# Designing a minibinder against a phage integrase SAM-like domain

Water-facing polar groups and greasy side chains lie close together at this site, and a binder has to accommodate both. Covering a nonpolar surface is usually favorable, but covering a polar group costs it its water, which calls for a replacement partner. The target is a phage integrase SAM-like domain-containing protein from Xenorhabdus, possibly a single domain of it, and the binder is a helical miniprotein of 92 residues.

Target sequence: MLRRAEKISWDELLEEYFRSHMLRPTTKRSYDEVKRGFVNFMGETMLPEEVTHRDVLRWRCYLLGQKKQSVHSWNNKVVHLWAIFNFGIEKRLLPNSQNPFNGVTGKK

Starting binder sequence: MSFTERLFILIDYQDELKERYDRIRRRRGSSRRRRRILREIADEFDEAYDVMFRIMDRLSEGDGSDPRAAIEEELDELIRILRRIERKLRRL

In silico complex, binder last:
Amino acid sequence: MLRRAEKISWDELLEEYFRSHMLRPTTKRSYDEVKRGFVNFMGETMLPEEVTHRDVLRWRCYLLGQKKQSVHSWNNKVVHLWAIFNFGIEKRLLPNSQNPFNGVTGKK
Amino acid sequence: MSFTERLFILIDYQDELKERYDRIRRRRGSSRRRRRILREIADEFDEAYDVMFRIMDRLSEGDGSDPRAAIEEELDELIRILRRIERKLRRL
């Protein structure tokens, strides 16, 4: 199976984001924790570019419905992942035309 | 600096404030004044999230018939909220 050299991994995407911004250690930890939670849900082999809006909605349903996480906890995850994907799309590190985390926040 | 980059800076600032808030919250022994200020800060974090989401929604829509002024206004509001949170944290 050929792996395309142009496809960015989660760790590479985060490192590019961290390299481009002067982030505090607490913020880097927040991004890392949120990313790990999503990757654990989606599977270790999924690349960032493969994430769909439907995948994000499935994760929301799991976290709010099954894990009983609060809307505040969910919205915090959305903020961080939205930022990563927006960065990746804007820098053309991701081929996506739209951010899969658009419009997925929950009501308080 | 782009609106997106300004938002990233404010996410960073908010995460730092949240960690300081969580550390202070976990300390034992709390006065009525301290508990009141902590509740005020929690409410202000909720306001900040609401503003962030409005900014994200505006940045995500491609149709803005004058979106720059609205985004600028929301970024200014977010800055004001976060600065208020920090001032209250310094008093604790």
């Amino acid at each position: 199976m050929l792996r395309r050299a142009e496809k960015i991994s989660w760790d590479e995407l985060l490192e590019e984001y961290f390299r481009s911004h002067m982030l505090r250690p607490t913020t880097k930890r927040s991004y890392d924790e949120v990313k790990r939670g999503f990757v654990n849900f989606m599977g270790e082999t999924m690349l960032p570019e493969e994430v769909t809006h439907r995948d994000v909605l499935r994760w929301r349903c799991y976290l709010l419905g099954q894990k009983k996480q609060s809307v505040h906890s969910w919205n915090n995850k959305v903020v961080h992942l939205w930022a990563i994907f927006n960065f990746g799309i804007e820098k053309r590190l991701l081929p996506n035309s739209q951010n899969p985390f658009n419009g997925v926040t929950g009501k308080k | 600096m782009s609106f997106t980059e300004r938002l990233f800076i404010l996410i960073d600032y908010q995460d730092e404030l949240k960690e300081r808030y969580d550390r202070i919250r976990r300390r034992r022994g709390s006065s009525r004044r301290r508990r009141r200020i902590l509740r005020e800060i929690a409410d202000e974090f909720d306001e900040a999230y609401d503003v962030m989401f409005r900014i994200m929604d505006r940045l995500s829509e491609g149709d803005g018939s004058d979106p720059r002024a609205a985004i600028e206004e929301e970024l200014d509001e977010l800055i004001r909220i976060l600065r208020r949170i920090e001032r209250k944290l310094r008093r604790l």

All structures and binding effects here come from computation, not from experiment. Each design adds substitutions to the best binder so far, called the reference, and is compared with it. Substitutions are always in the binder, and the starting sequence is the first reference.

## The middle of the interface

Q: What does D15H, in helix 1, do?

A: It is predicted to be deleterious. Binder D15 rests against target T27 and hydrogen-bonds to target H80, whereas histidine holds no lasting contact. Binder D12 also loses contact with target L23 and a hydrogen bond to the backbone of target R24. The ring probably fits poorly here and unsettles its neighbors.

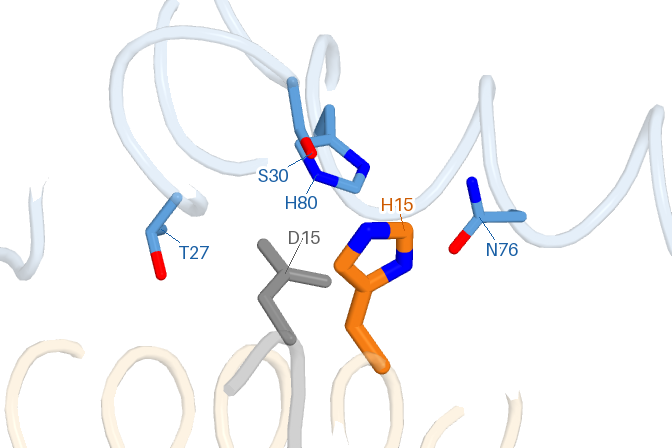
D15H near target T27, S30, N76 and H80, with the old side chain in gray, the new one in orange and target residues in blue. Dashes in these pictures mark polar contacts in a single prediction; the text counts only contacts that most of the models share.

Q: How does the binder respond to I11Y in helix 1 together with D46Q in helix 2?

A: The modelled interaction gets much weaker. In the reference, binder I11 lies against target V79 and binder D46 hydrogen-bonds to target H72. The new design cannot be placed reliably on the target. Tyrosine may be too bulky for the isoleucine's space, but the two effects cannot be separated.

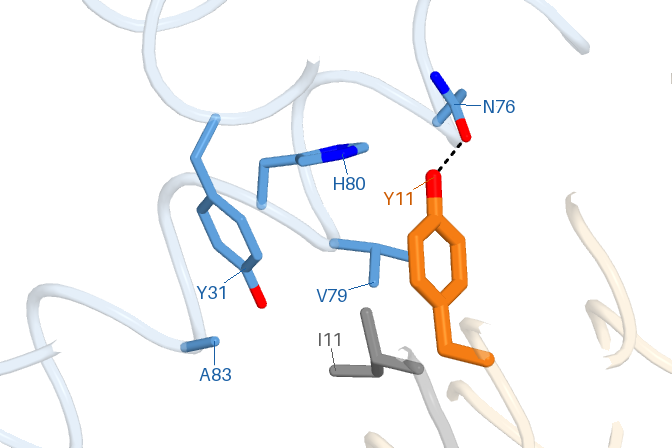
I11Y among target Y31, N76, V79, H80 and A83.

## Helix 2 and the surface from H72 to N102

Q: What is the effect of S60A?

A: It is predicted to be neutral, so the reference stands. Binder S60 hydrogen-bonds to target W82 and N102, while alanine has no hydroxyl and only grazes N102. Those bonds apparently add little, perhaps because water can supply them about as well.

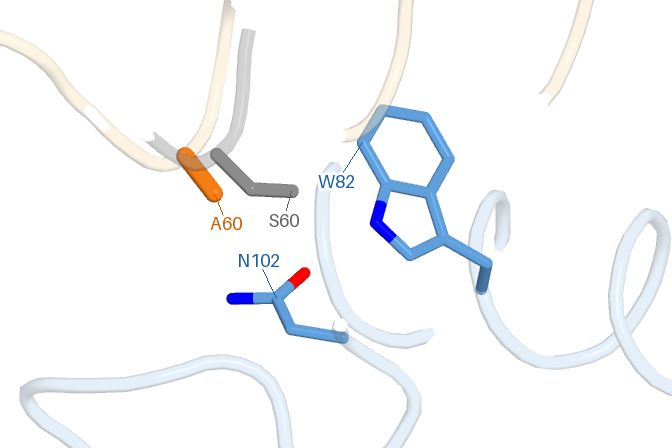
S60A beside target W82 and N102.

Q: What follows from combining D57G and S60L?

A: Predicted affinity falls, and the binder's position becomes uncertain. In the reference, binder D57 only brushes target G103, and binder S60 bonds to target W82 and N102. Since alanine is tolerated at 60, losing the hydroxyl is an unlikely cause. Leucine may crowd the site, or glycine may loosen helix 2.

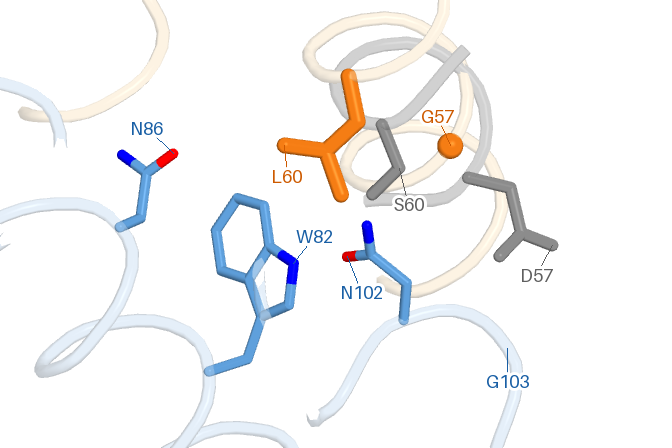
S60L and D57G with target W82, N86, N102 and G103.

Q: How does Y49F fare?

A: It is predicted to be beneficial, and this design becomes the reference. Binder Y49 hydrogen-bonds to target N76 and lies against N76 and V79. Phenylalanine gives up the bond, keeps that packing and also reaches target H72, while binder I11 gains contact with target H80. The ring seems to matter more than the hydroxyl, whose bond may not repay the cost of shedding water.

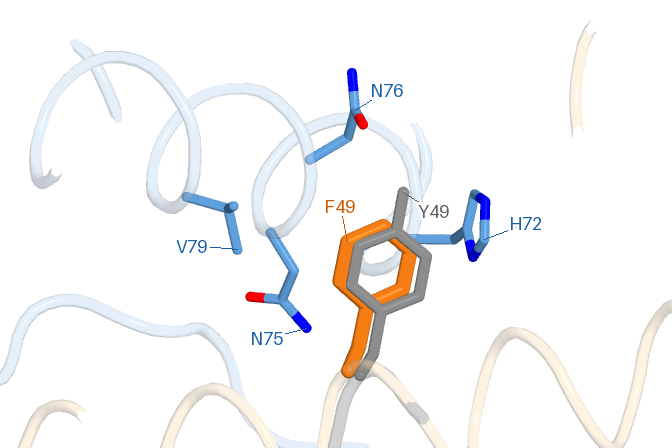
Y49F against target H72, N75, N76 and V79.

## The polar side chains of helix 1

Q: What happens with E5R and E16D?

A: Predicted affinity stays about level, and neither is kept. Binder E5 hydrogen-bonds to target H21 but sits near the like charge of target E90. Arginine removes that pairing, leans on H21 and bonds to the backbone of target S20. Binder residue 16 touches target R24 as either acid, and binder I11 loses contact with target H80. These changes may be minor, or they may offset each other.

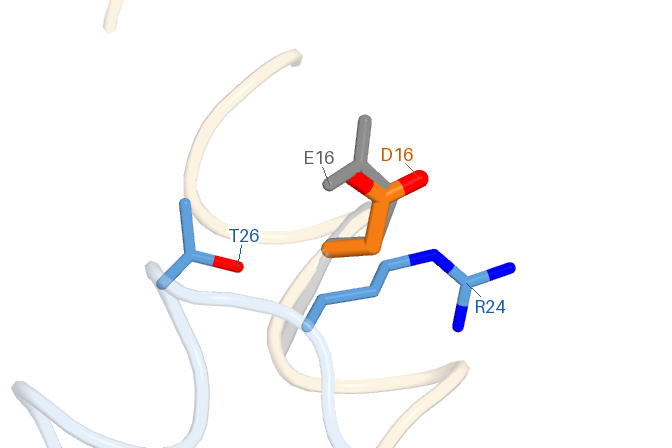
E16D near target R24 and T26.

Q: What does D15S do to the reference?

A: The modelled interaction gets weaker. Serine keeps the hydrogen bond to target H80 but no longer rests on target T27. The backbone bond from binder D12 to T27 also goes, as does the salt bridge between binder E19 and target R29. Bonding to H80 thus seems insufficient if the side chain is too small to fill the space.

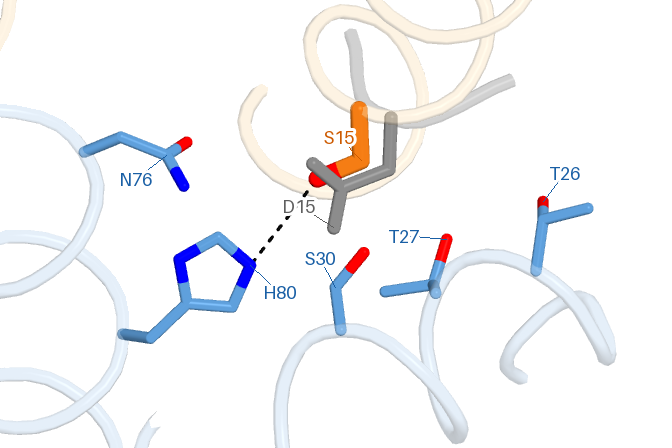
D15S with target T26, T27, S30, N76 and H80.

Q: What comes of pairing T4S with D15Y?

A: Predicted affinity falls sharply, and no dependable binding arrangement emerges. In the reference, binder T4 hydrogen-bonds to target E90, and binder D15 sits between target T27 and H80. Serine retains a hydroxyl, whereas tyrosine brings a large ring to a position where histidine already does poorly. That makes D15Y the likelier cause, though it is not tested alone.

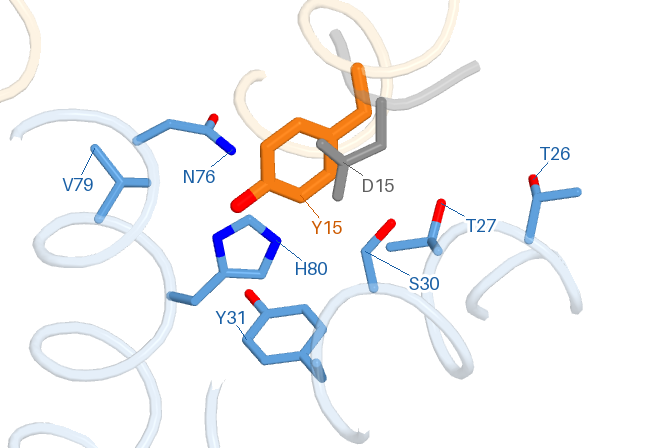
D15Y surrounded by target T27, S30, Y31, N76, V79 and H80.

Q: How does E16D perform alongside R90D, in helix 3?

A: The pair is predicted to be neutral and is not carried forward. The shorter acid at binder position 16 still lies against target R24. Binder residue 90 has no stable contact with the target before or after, which probably explains why its charge can be reversed.

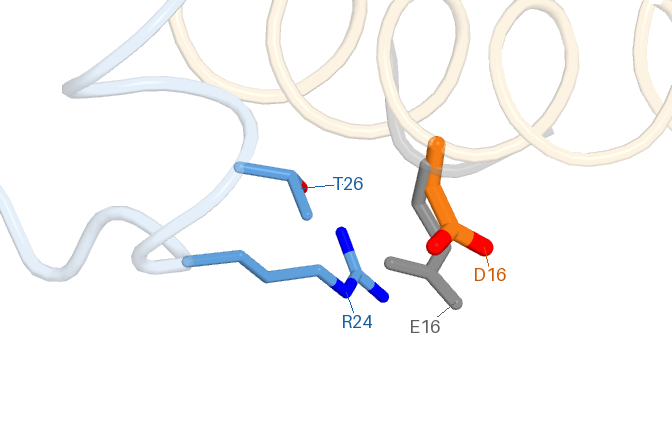
E16D next to target R24 and T26.

Q: What is the result of K18D?

A: It is predicted to be deleterious. Binder K18 only skims target H72, and aspartate forms a hydrogen bond to it. However, binder D46 gives up its own bond to H72 and pairs with target K108. The bond from binder T4 to target E90 disappears too, along with the backbone bond from binder D12 to target T27. The new bond may therefore come at too high a price in this reference.

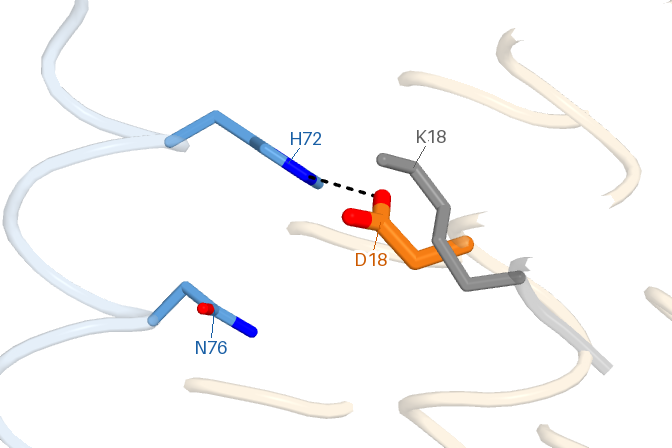
K18D facing target H72 and N76.

Q: What does D12L change?

A: The modelled interaction becomes far weaker, with no trustworthy placement of the binder. Binder D12 nestles against target L23, R24 and T27, forms a salt bridge with R24, and hydrogen-bonds to T27 and the R24 backbone. Leucine has a similar branched shape but neither charge nor side-chain acceptors. It would probably cover these polar groups without satisfying them.

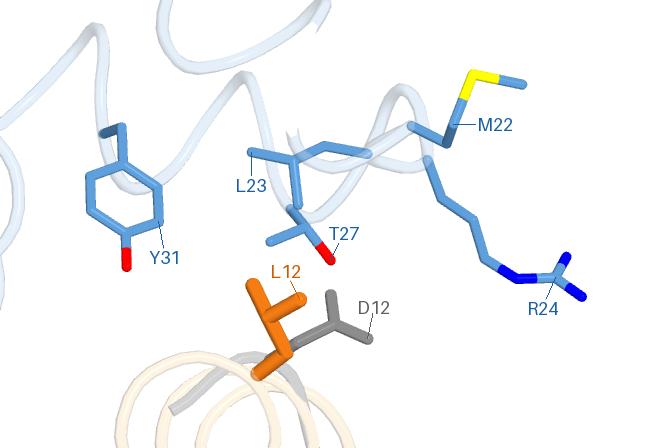
D12L beside target M22, L23, R24, T27 and Y31.

Q: Where does D15N leave the binder?

A: Predicted affinity is essentially unchanged, and the reference keeps D15. Asparagine preserves both the packing on target T27 and the hydrogen bond to target H80, although binder I11 loses touch with H80. Taken with histidine, serine and tyrosine, this suggests that position 15 needs a polar group of aspartate's size and shape, with the charge optional.

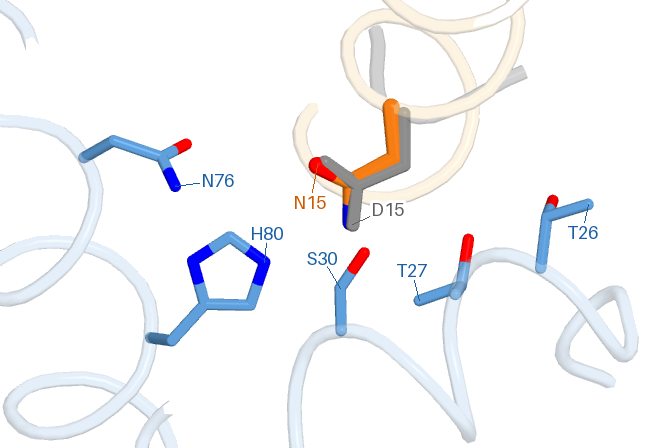
D15N with target T26, T27, S30, N76 and H80.

## The flanks of the site, around H21 and H72

Q: What do F8V and Y21W, both in helix 1, do together?

A: Predicted affinity rises greatly, and both enter the reference. Binder F8 contacts target Y17, H21, A83 and F87, of which valine keeps only H21. Binder residue 21 has no persistent target contact as tyrosine or tryptophan, while binder F45 gains contact with target H72. These contacts do not explain so large a gain. A smaller residue 8 might let the helix seat better, or tryptophan might stabilize the binder, but neither substitution is tested alone.

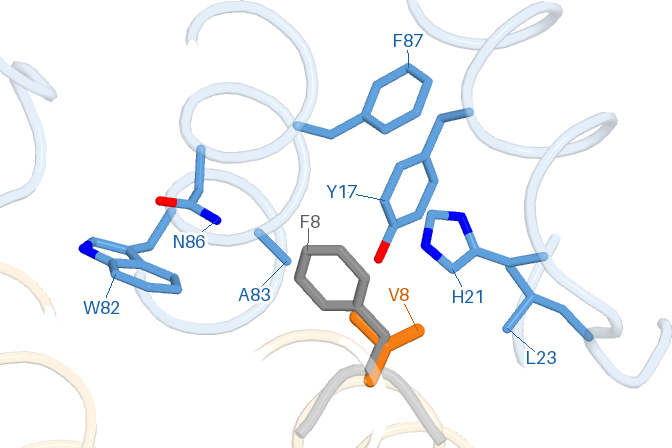
F8V near target Y17, H21, A83, N86 and F87.

Q: What is the effect of V8Y combined with M56W, in helix 2?

A: The combination is predicted to be deleterious. Binder Y8 reaches the target residues that phenylalanine once touched and adds hydrogen bonds to target N86 and the F87 backbone. Binder W56 extends methionine's contact with target W82 to V78 and V79, but binder I11 loses target H80. Broader contact is no guarantee of a better fit, and either ring might hold the helices slightly off the surface.

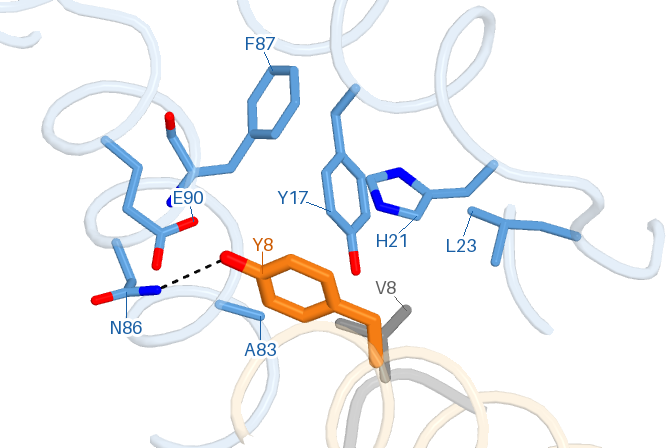
V8Y among target Y17, H21, A83, N86, F87 and E90.

Q: How do T4S and K18D fare as a pair?

A: The modelled interaction gets stronger, making this design the reference. Binder T4 by now makes only glancing contact with target N86 and E90, whereas serine hydrogen-bonds to both. Binder D18 again takes over the bond to target H72 from binder D46, and binder W21 now rests on H72 as well. Since K18D alone is deleterious in an earlier reference, the gain could come from T4S, from the new setting of V8 and W21, or from both.

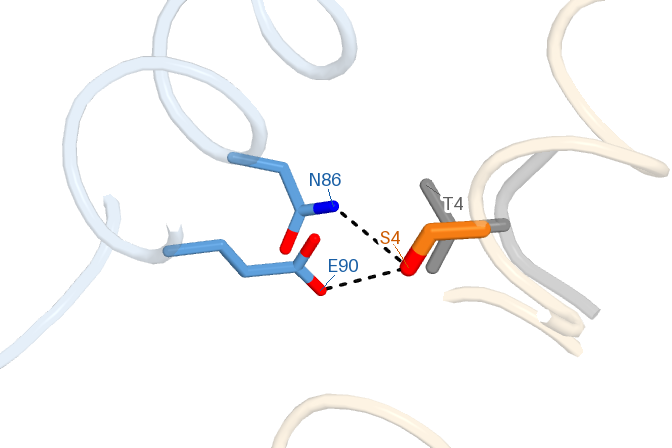
T4S beside target N86 and E90.

Q: What happens when V8W is paired with M56I?

A: Predicted affinity falls steeply. Binder V8 touches target Y17 and H21, while tryptophan leaves Y17, hydrogen-bonds to H21 and spreads over target M22 and L23. Binder I56 keeps target W82 but loses methionine's contact with V79, and binder W21 comes away from target H72. The result fits a preference for a small residue 8, though the shorter, branched residue 56 could also be responsible.

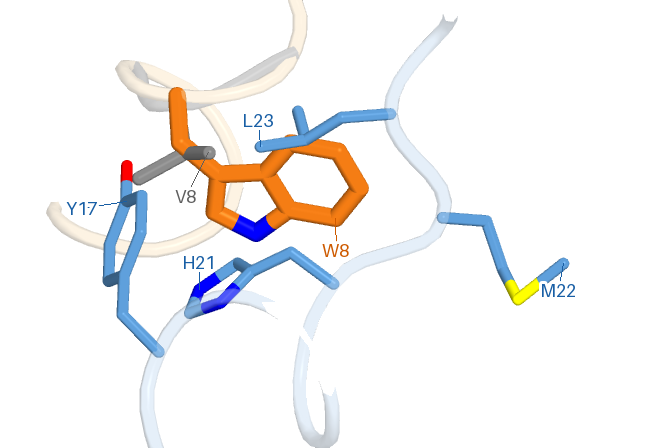
V8W with target Y17, H21, M22 and L23.

Q: What do E16H and the loop substitution G64P do?

A: They are predicted to be neutral, and the reference is retained. Histidine at binder position 16 still lies against target R24 but lacks glutamate's salt bridge. Binder residue 64 makes no lasting target contact in either form. The lost bridge may be worth little, or a new one between binder D46 and target K108 may compensate.

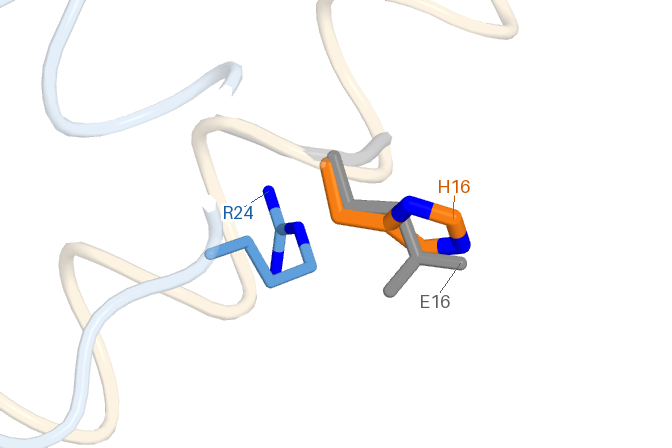
E16H against target R24.

## The whole interface

The best design carries T4S, F8V, K18D, Y21W and Y49F. Its predicted binding is far stronger than that of the starting binder, and its interface is modelled with confidence.

Final binder sequence: MSFSERLVILIDYQDELDERWDRIRRRRGSSRRRRRILREIADEFDEAFDVMFRIMDRLSEGDGSDPRAAIEEELDELIRILRRIERKLRRL

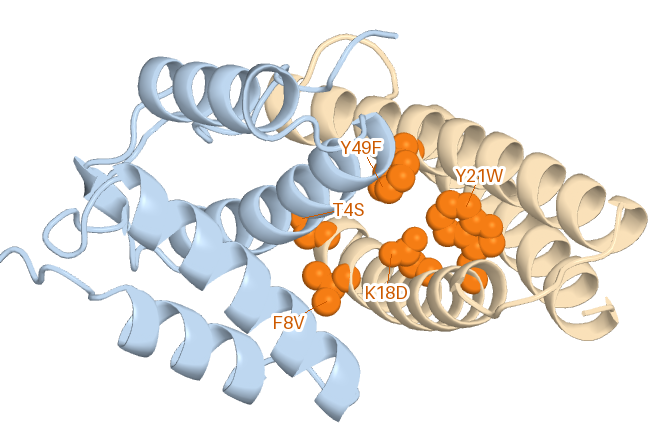
The final complex, with the target in pale blue, the binder in pale orange and side chains that differ from the start as orange spheres.

The predictions favor a precise polar anchor on helix 1. Binder position 12 wants aspartate to engage target R24 and T27, and position 15 wants aspartate or asparagine to fit between target T27 and H80. A hydrophobic residue at 12 is best avoided, as is a ring or a very small side chain at 15.

Beside this anchor, the best model covers target V79 and W82 with the nonpolar binder residues I11, F49, M52, F53, M56 and L59, and phenylalanine is favored over tyrosine at 49. On the flanks, it places binder V8 against target Y17 and H21, binder S4 against target N86 and E90, and binder D18 and W21 against target H72. The support for these flanking residues comes only from pairs, and D18 is unfavorable when introduced alone.

Binder position 16 tolerates several side chains, and 60 accepts serine or alanine. Designs with larger residues at 8, 11 or 60 lose predicted affinity, though always alongside a second substitution. Overall, the predictions favor side chains that fit their space over those that simply touch more of the target.